Side-chain replacements in a minibinder against a Clostridium YqaJ-like recombinase domain

The target, a YqaJ-like viral recombinase domain protein from Clostridium, has the sequence MAKNNGVKERKNGIDGLDIGAIMGVSKNKSINEVYFDKLHFNKKIKKEGELQINSEASYWDSTLKEIIAQEFSLRSNKKVRKENKQLIDEEYEYIVGEVDRKVVGENAILMCKPGNSFLIKEWNGGDLPANYVLEAQHCMRVFKAEKCYIAALIGNKRFVYKEVVRDEKIINMIVEIEKDFWIKNVLSKIPPK

The starting design, a minibinder of 63 residues, has the sequence MTLEELRKMARYLNKLFFEFIDLGKKEEVKEIAKILGIVEEMAYKEMEKEEEEEEEEEEEEEE

Backbone model:
């Protein structure tokens, strides 16, 4: 069927952008917003489809991420390639992930973050925001990667990137929390407390 | 508290967050997340205050 060529099918699930909100360390999204997004997944996808082709915000997000990926490639001397496919965790079908790029020649993924400057000095001090670390670990599980590079353009002033190494203890806690949330809240249709 | 003190506290809480994850202590992770959010909000407000003071100082020097 030629109608859906180039349109990506997406499975409902918890992705890397959700786990920080579920664990209470995301400033952009609450656990309740994640709950309602998953509860009403088909309605949300329809609305995003109606806006996505014509959305200026979506265009600039993609454009900025391309700039960040190119700058990461230049500074790190590493080649990256787009990864357009949503992957589903082999063990739990409601754990899903997307990444911005894969690093050529390494078992590594890249996350590109156009961001605000709120925590610029924390990045310079070597600490990553907790929600970025959680997203990186979530996505490393889904993509079976050993490393995740996180590249950020902070406040349109500073480019920084950091490496996060796969940590099975963090991943195991993430998976347990995601399972509890999916089963106890989403499937049961009980809002989180 | 100064911005630097708040940032040091946030870094420490961030370390504790991941330490309690390593220990498997889910409830403690939730409590640390709440405290971290408060400290980060305080740091954000203090950062804005310092930026306003820098703007005022630049204006005075131009006079």
């Amino acid at each position: 069927m030629a109608k859906n060529n180039g349109v990506k099918e997406r499975k409902n699930g918890i992705d890397g952008l959700d786990i920080g909100a579920i664990m209470g360390v995301s400033k952009n999204k609450s656990i309740n917003e994640v709950y309602f997004d998953k509860l009403h997944f088909n309605k949300k996808i329809k609305k995003e489809g109606e806006l996505q082709i014509n959305s200026e915000a979506s265009y600039w997000d993609s454009t900025l991420k391309e700039i960040i990926a190119q700058e990461f490639s230049l500074r790190s001397n590493k080649k990256v390639r787009k990864e357009n496919k949503q992957l589903i965790d082999e063990e739990y079908e409601y754990i899903v992930g997307e990444v911005d790029r894969k690093v050529v020649g390494e078992n590594a993924i890249l996350m590109c973050k156009p961001g605000n400057s709120f925590l610029i000095k924390e990045w310079n001090g070597g600490d990553l925001p907790a929600n970025y670390v959680l997203e990186a670990q979530h996505c490393m599980r889904v993509f079976k990667a050993e490393k995740c590079y996180i590249a950020a353009l902070i406040g349109n002033k500073r480019f920084v990137y950091k490496e996060v190494v796969r940590d099975e203890k963090i991943i195991n806690m993430i998976v347990e929390i995601e399972k509890d949330f999916w089963i106890k809240n989403v499937l049961s249709k009980i809002p989180p407390k | 508290m100064t911005l630097e003190e708040l940032r040091k506290m946030a870094r420490y809480l961030n370390k504790l967050f991941f330490e309690f994850i390593d220990l498997g202590k889910k409830e403690e992770v939730k409590e640390i997340a709440k405290i971290l959010g408060i400290v980060e909000e305080m740091a954000y407000k203090e950062m804005e205050k310092e930026e306003e003071e820098e703007e005022e100082e630049e204006e005075e020097e131009e006079e």

The site includes the target's nonpolar M23, V25, A130, V133, L134, I170 and M173, the charged D167, K169 and D180, and a stretch from N116 to P129 containing F118, K121 and E122. The binder meets it with two helices. All structures here are computed, and every change in binding is a prediction rather than a measurement.

The first variant, F17E, replaces a phenylalanine in the binder's first helix that rests on the target's V25, A130 and L134. Carrying F17E, the design is predicted to be a much weaker binder, and it has no reliable modelled position on the target. A carboxylate is costly to bury among nonpolar groups, which probably explains the loss.

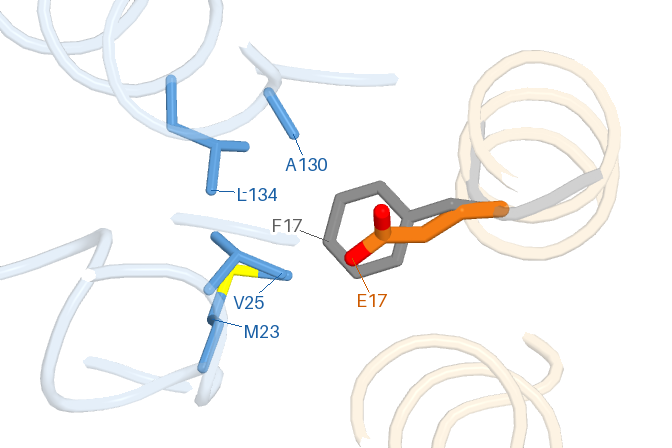
F17E laid onto the earlier design's pose, with the old side chain gray, the new one orange, and target residues M23, V25, A130 and L134 blue. Here and below, any dashes link polar atoms that lie close in one sampled model; the description keeps to bonds found in a majority of the models.

R7Q removes a first-helix arginine that lies against the target's K121 and forms a salt bridge with E122. The variant shows essentially unchanged predicted binding and is not kept. The glutamine only brushes those residues, while the binder's R11 comes to rest on E122. The R7 salt bridge appears dispensable.

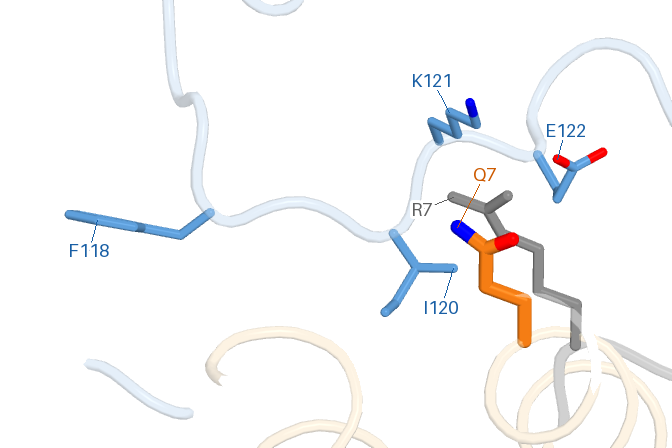
R7Q beside target residues F118, I120, K121 and E122.

I21A shortens a first-helix isoleucine that sits against the target's M23, I170 and M173. The change greatly hurts predicted binding, leaving no dependable model of the complex. A methyl group presumably cannot fill the nonpolar space between these side chains.

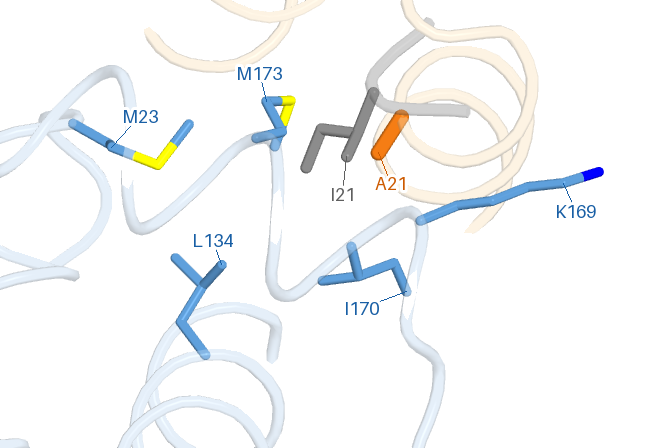
I21A with target residues M23, L134, K169, I170 and M173.

F17W and M47Y enlarge both the phenylalanine on the target's V25, A130 and L134 and a second-helix methionine on its F118. With both applied, binding is expected to fall sharply. The tryptophan touches M23 and L134, the tyrosine touches S117 and F118, and the binder's F18 loses A130 and L134. The larger ring at 17 may dislodge its neighbour, although neither replacement is tested alone.

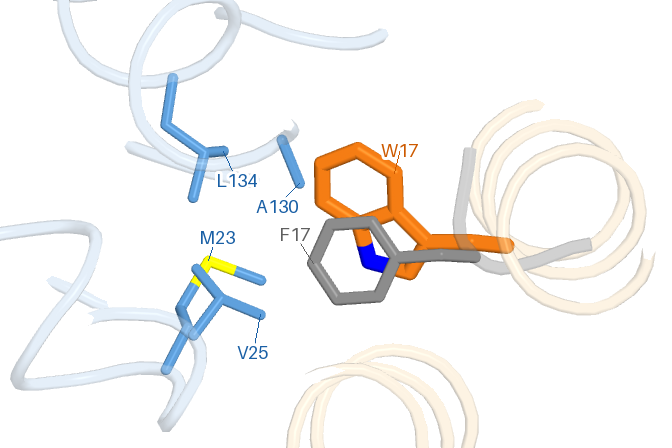
F17W with target residues M23, V25, A130 and L134.

N14Q lengthens a first-helix asparagine that only grazes the target's L128 and A130, while K34R replaces a second-helix lysine with no lasting target contact. The pair is predicted to make a stronger binder and is carried forward as the best design so far. Q14 hydrogen-bonds to the backbone of L128 and A130 and lies against P129 and A130, whereas R34 stays unengaged. The binder's R7 and A10 also gain contact with the target's F118. One extra methylene plausibly brings the amide within reach of the backbone, though a contribution from K34R cannot be excluded.

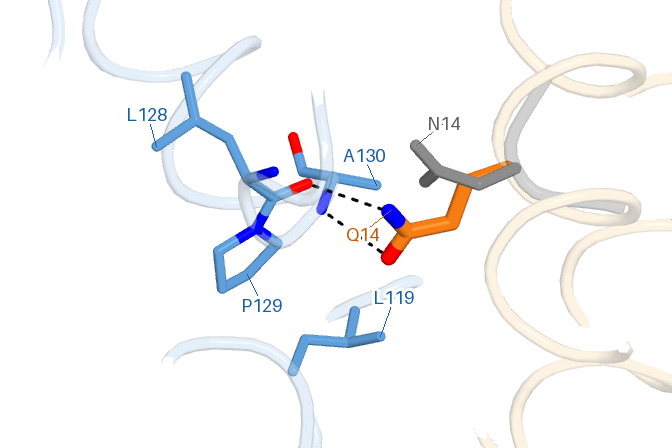
N14Q with target residues L119, L128, P129 and A130.

Q14N and F17G withdraw that backbone-bonding glutamine and remove the ring that now contacts the target's M23, V25, A130 and L134. Together they seem, in the prediction, to hurt binding severely, and no convincing complex emerges. Because the starting design forms a modelled complex with N14, the glycine is the likelier main cause: it empties a nonpolar site and may loosen the helix.

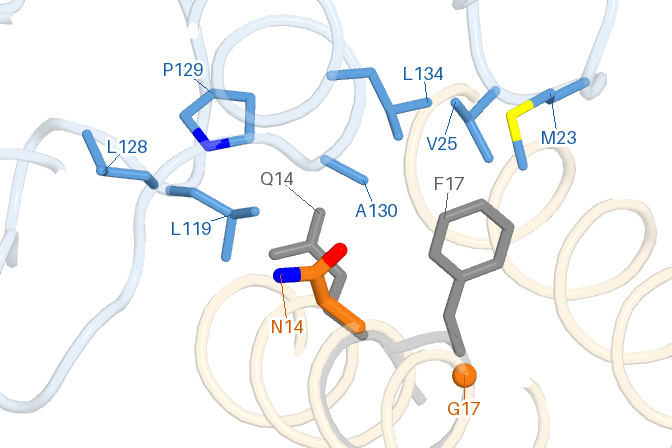
Q14N and F17G laid onto the earlier design's pose, with target residues M23, V25, L119, L128, P129, A130 and L134.

F18L replaces the first helix's adjacent phenylalanine, which contacts the target's A130, V133, L134 and I170. With leucine here, the design is probably a far weaker binder than the best design so far. L18 retains only a faint contact with V133. Nonpolar character alone is apparently insufficient, and the reach and flat face of the ring seem necessary to span these residues.

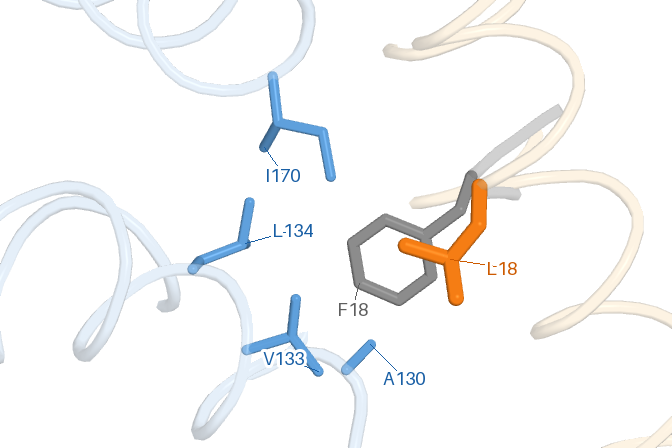
F18L with target residues A130, V133, L134 and I170.

R7K and E50L replace the arginine, which now lies on the target's F118 and hydrogen-bonds to its backbone, and a second-helix glutamate with no persistent target contact. This variant shows about the same predicted binding and is not adopted. K7 touches F118 and forms a salt bridge with E122, L50 remains unengaged, and the binder's E41 and E51 pair with the target's K27 and K121. The new salt bridges bring no net gain, perhaps because water competes for such charges or because contacts are lost elsewhere.

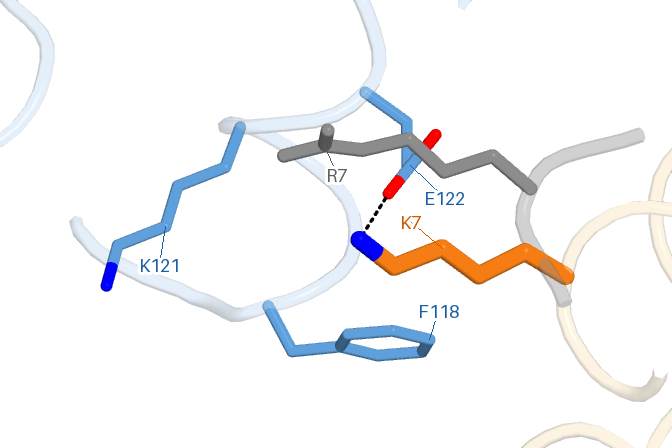
R7K with target residues F118, K121 and E122.

K26E and E40D both fall in the second helix, where K26 lies along the target's M173 and pairs with D180, and E40 rests on F118. The combination hurts predicted binding. E26 touches I177 but places a negative charge near D180, and D40 contacts the target's K27 instead of F118. Charge repulsion is a reasonable explanation, although the two effects are not separated.

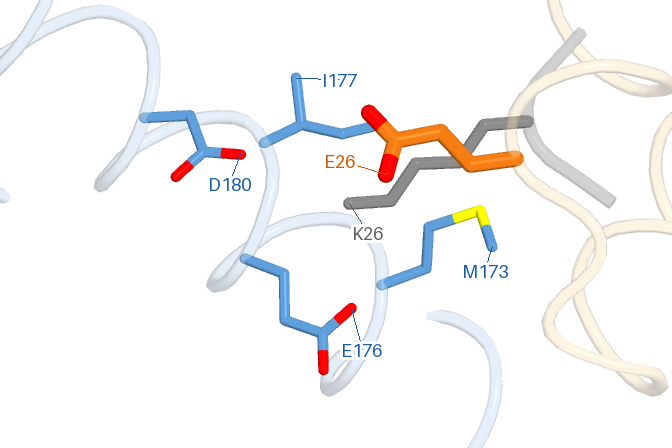
K26E with target residues M173, E176, I177 and D180.

K26V replaces the same lysine alone, exchanging its reach to M173 and D180 for a short, uncharged branch. Binding is expected to go down. The valine scarcely meets M173 and cannot form a salt bridge. Repulsion is therefore not needed for a loss, and both replacements at 26 suggest a preference for lysine's long hydrocarbon stem and positive tip.

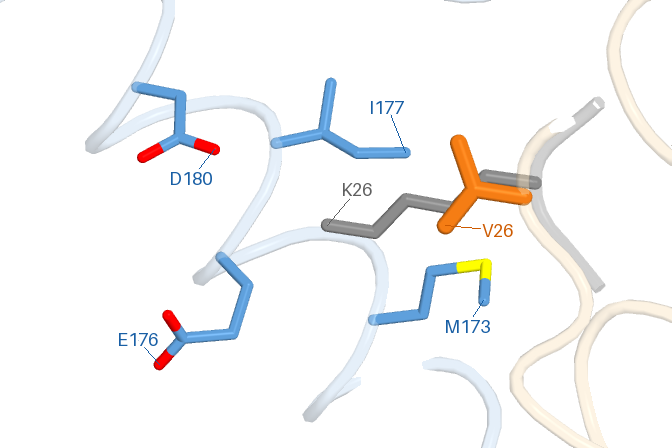
K26V with target residues M173, E176, I177 and D180.

F20D and E51K replace a first-helix phenylalanine that just reaches the target's M173 and a second-helix glutamate that just reaches N116. The resulting design is predicted to be a much weaker binder, with no reliable placement on the target. Such light contacts do not explain the loss. F20 may support the binder's own fold, or an aspartate may be unwelcome near the target's D167, but E51K could also contribute.

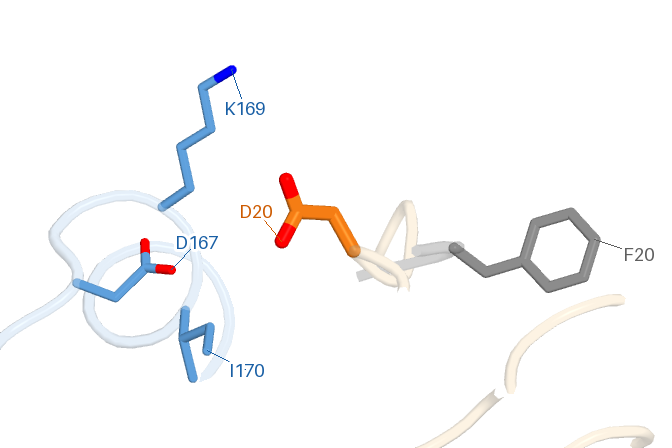
F20D laid onto the earlier design's pose, with target residues D167, K169 and I170.

Q14A removes the amide that bonds to the target's backbone at L128 and A130. In the prediction, this seems to hurt binding. The alanine makes no lasting target contact, and the binder's A10 and E40 lose F118. This single replacement shows that the glutamine contributes in the model, and supports the inference that position 14 needs both reach and a hydrogen-bonding group.

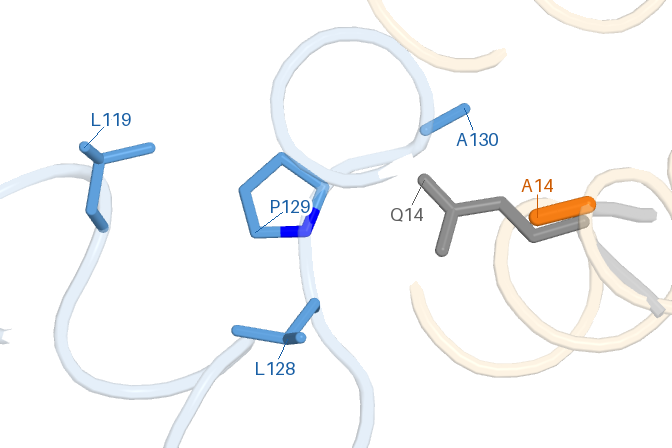
Q14A with target residues L119, L128, P129 and A130.

E50D shortens a second-helix glutamate that has no stable contact with the target. Carrying it, the design probably binds no differently, and it is not kept. The aspartate is equally unengaged, consistent with the tolerance of leucine here.

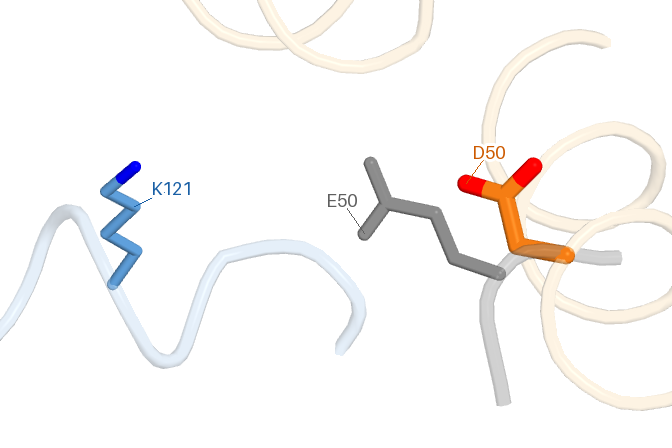
E50D with target residue K121.

L6F puts a ring in place of a first-helix leucine that grazes the target's F118. Predicted binding is about the same, so the best design so far stands. The phenylalanine also only grazes F118, although the binder's L3 gains contact with it. Position 6 seems too peripheral for added bulk to help.

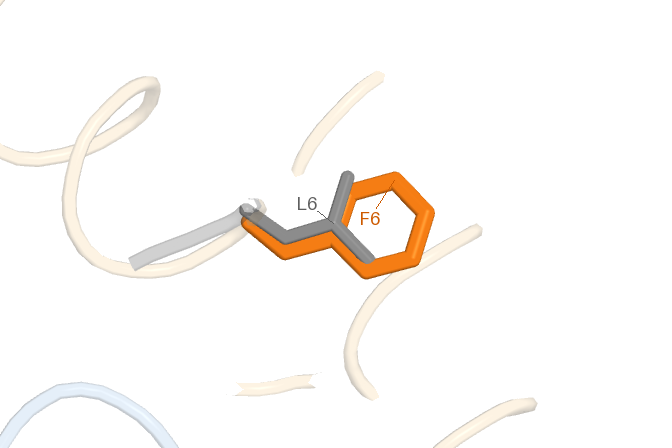
L6F, with no target residue close enough to be drawn.

A33S and L36N introduce polar groups into the second helix, where A33 sits against the target's G24 and L36 lightly touches V25. The change hurts predicted binding. S33 keeps the G24 contact and adds a hydrogen bond to the backbone of M23, but N36 loses V25, and the binder's R7 and A10 leave F118. The new bond may not repay the added bulk at 33 or the lost nonpolar surface at 36, and either replacement could be responsible.

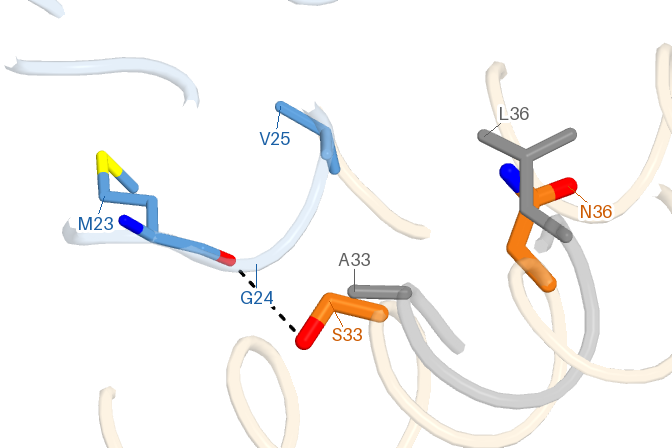
A33S and L36N with target residues M23, G24 and V25.

L6F returns with I21V, pairing the replacement near the target's F118 with one that trims the isoleucine on M23, I170 and M173. If both are applied, binding is expected to go down. F6 again grazes F118, V21 keeps I170 and M173 but loses M23, and the binder's F17 loses A130. Since L6F alone is neutral, I21V is the likely cause. Losing one carbon here costs less than losing three in I21A, as expected of a site that needs filling.

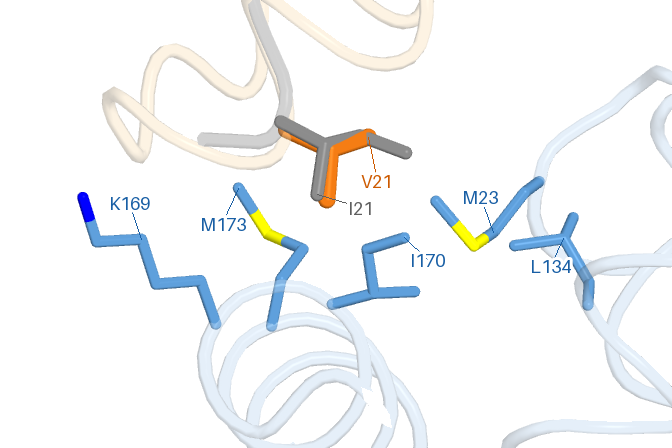
I21V with target residues M23, L134, K169, I170 and M173.

E51D shortens the second-helix glutamate that brushes the target's N116. The variant is predicted to be about as effective a binder as the best design so far and is not retained. D51 has no lasting target contact, suggesting that the original touch contributes little.

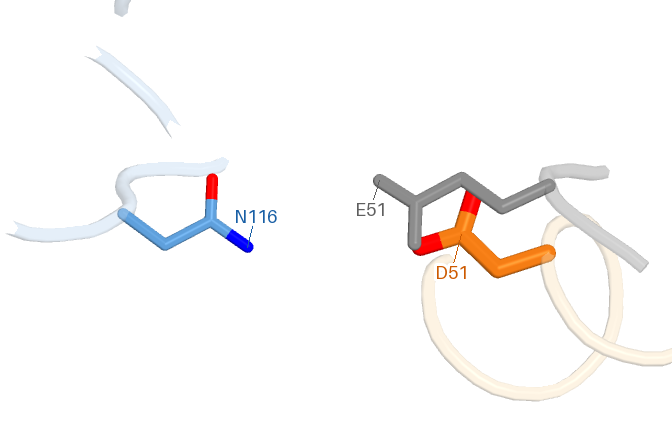
E51D with target residue N116.

A33G removes the second-helix methyl group that sits against the target's G24. In the prediction, this seems to help binding, and the variant becomes the best design so far. G33 only lightly touches M23, G24 and V25, but the binder's K26 gains I177, V29 gains M173, and L36 settles on V25, while A10 and R11 give up some contacts. Removing the methyl probably lets the helix approach more closely, enough to offset glycine's usual cost to helix stability. This also fits the poorer result with the serine-containing pair.

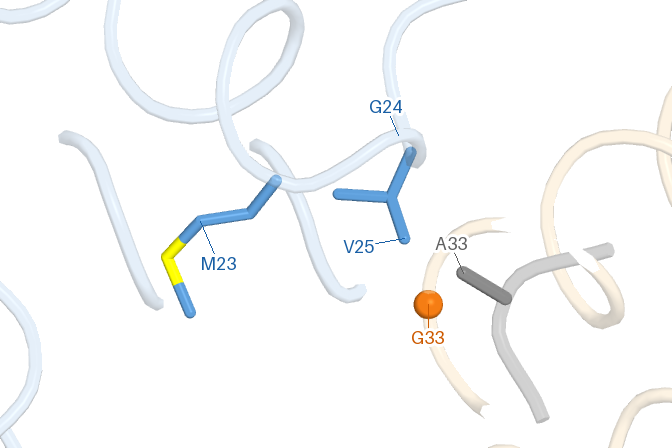
A33G with target residues M23, G24 and V25.

The best design overall carries N14Q, K34R and A33G. It is predicted to bind far better than the starting design, with a confidently modelled interface, and has the sequence MTLEELRKMARYLQKLFFEFIDLGKKEEVKEIGRILGIVEEMAYKEMEKEEEEEEEEEEEEEE

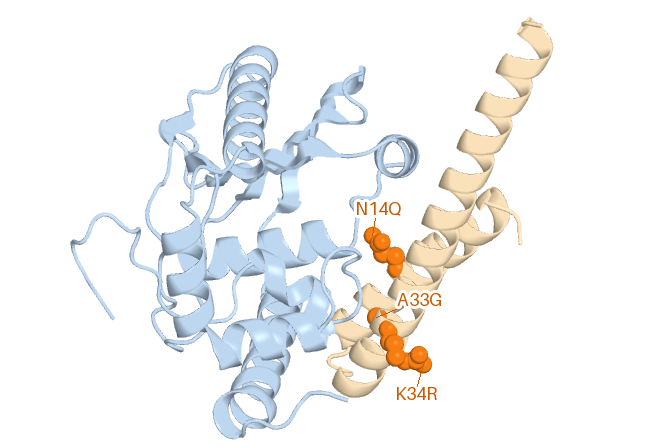
The whole final complex, with the target pale blue, the binder pale orange, and side chains that differ from the start as orange spheres.

The predictions favor a closely fitted nonpolar centre, with binder phenylalanines at 17 and 18 and isoleucine at 21 covering the target's M23, A130, V133, L134, I170 and M173. Around it, they favor glutamine at binder position 14 to reach the backbone of L128 and A130, lysine at 26 to lie along M173 and I177 and pair with D180, and glycine at 33 opposite G24. F20 and L36 are prudent to keep, although each is replaced only in a pair. The binder's A43, Y44 and M47 cover the target's F118, but their individual importance is unresolved. Positions 6, 7 and 50 tolerate the replacements tried, as does 51 with aspartate, and extra salt bridges at the periphery bring no evident gain. The predictions argue against a charge at 17, smaller side chains at 14, 18, 21 or 26, and, less certainly, tryptophan at 17, an acid facing D180 or added bulk against G24.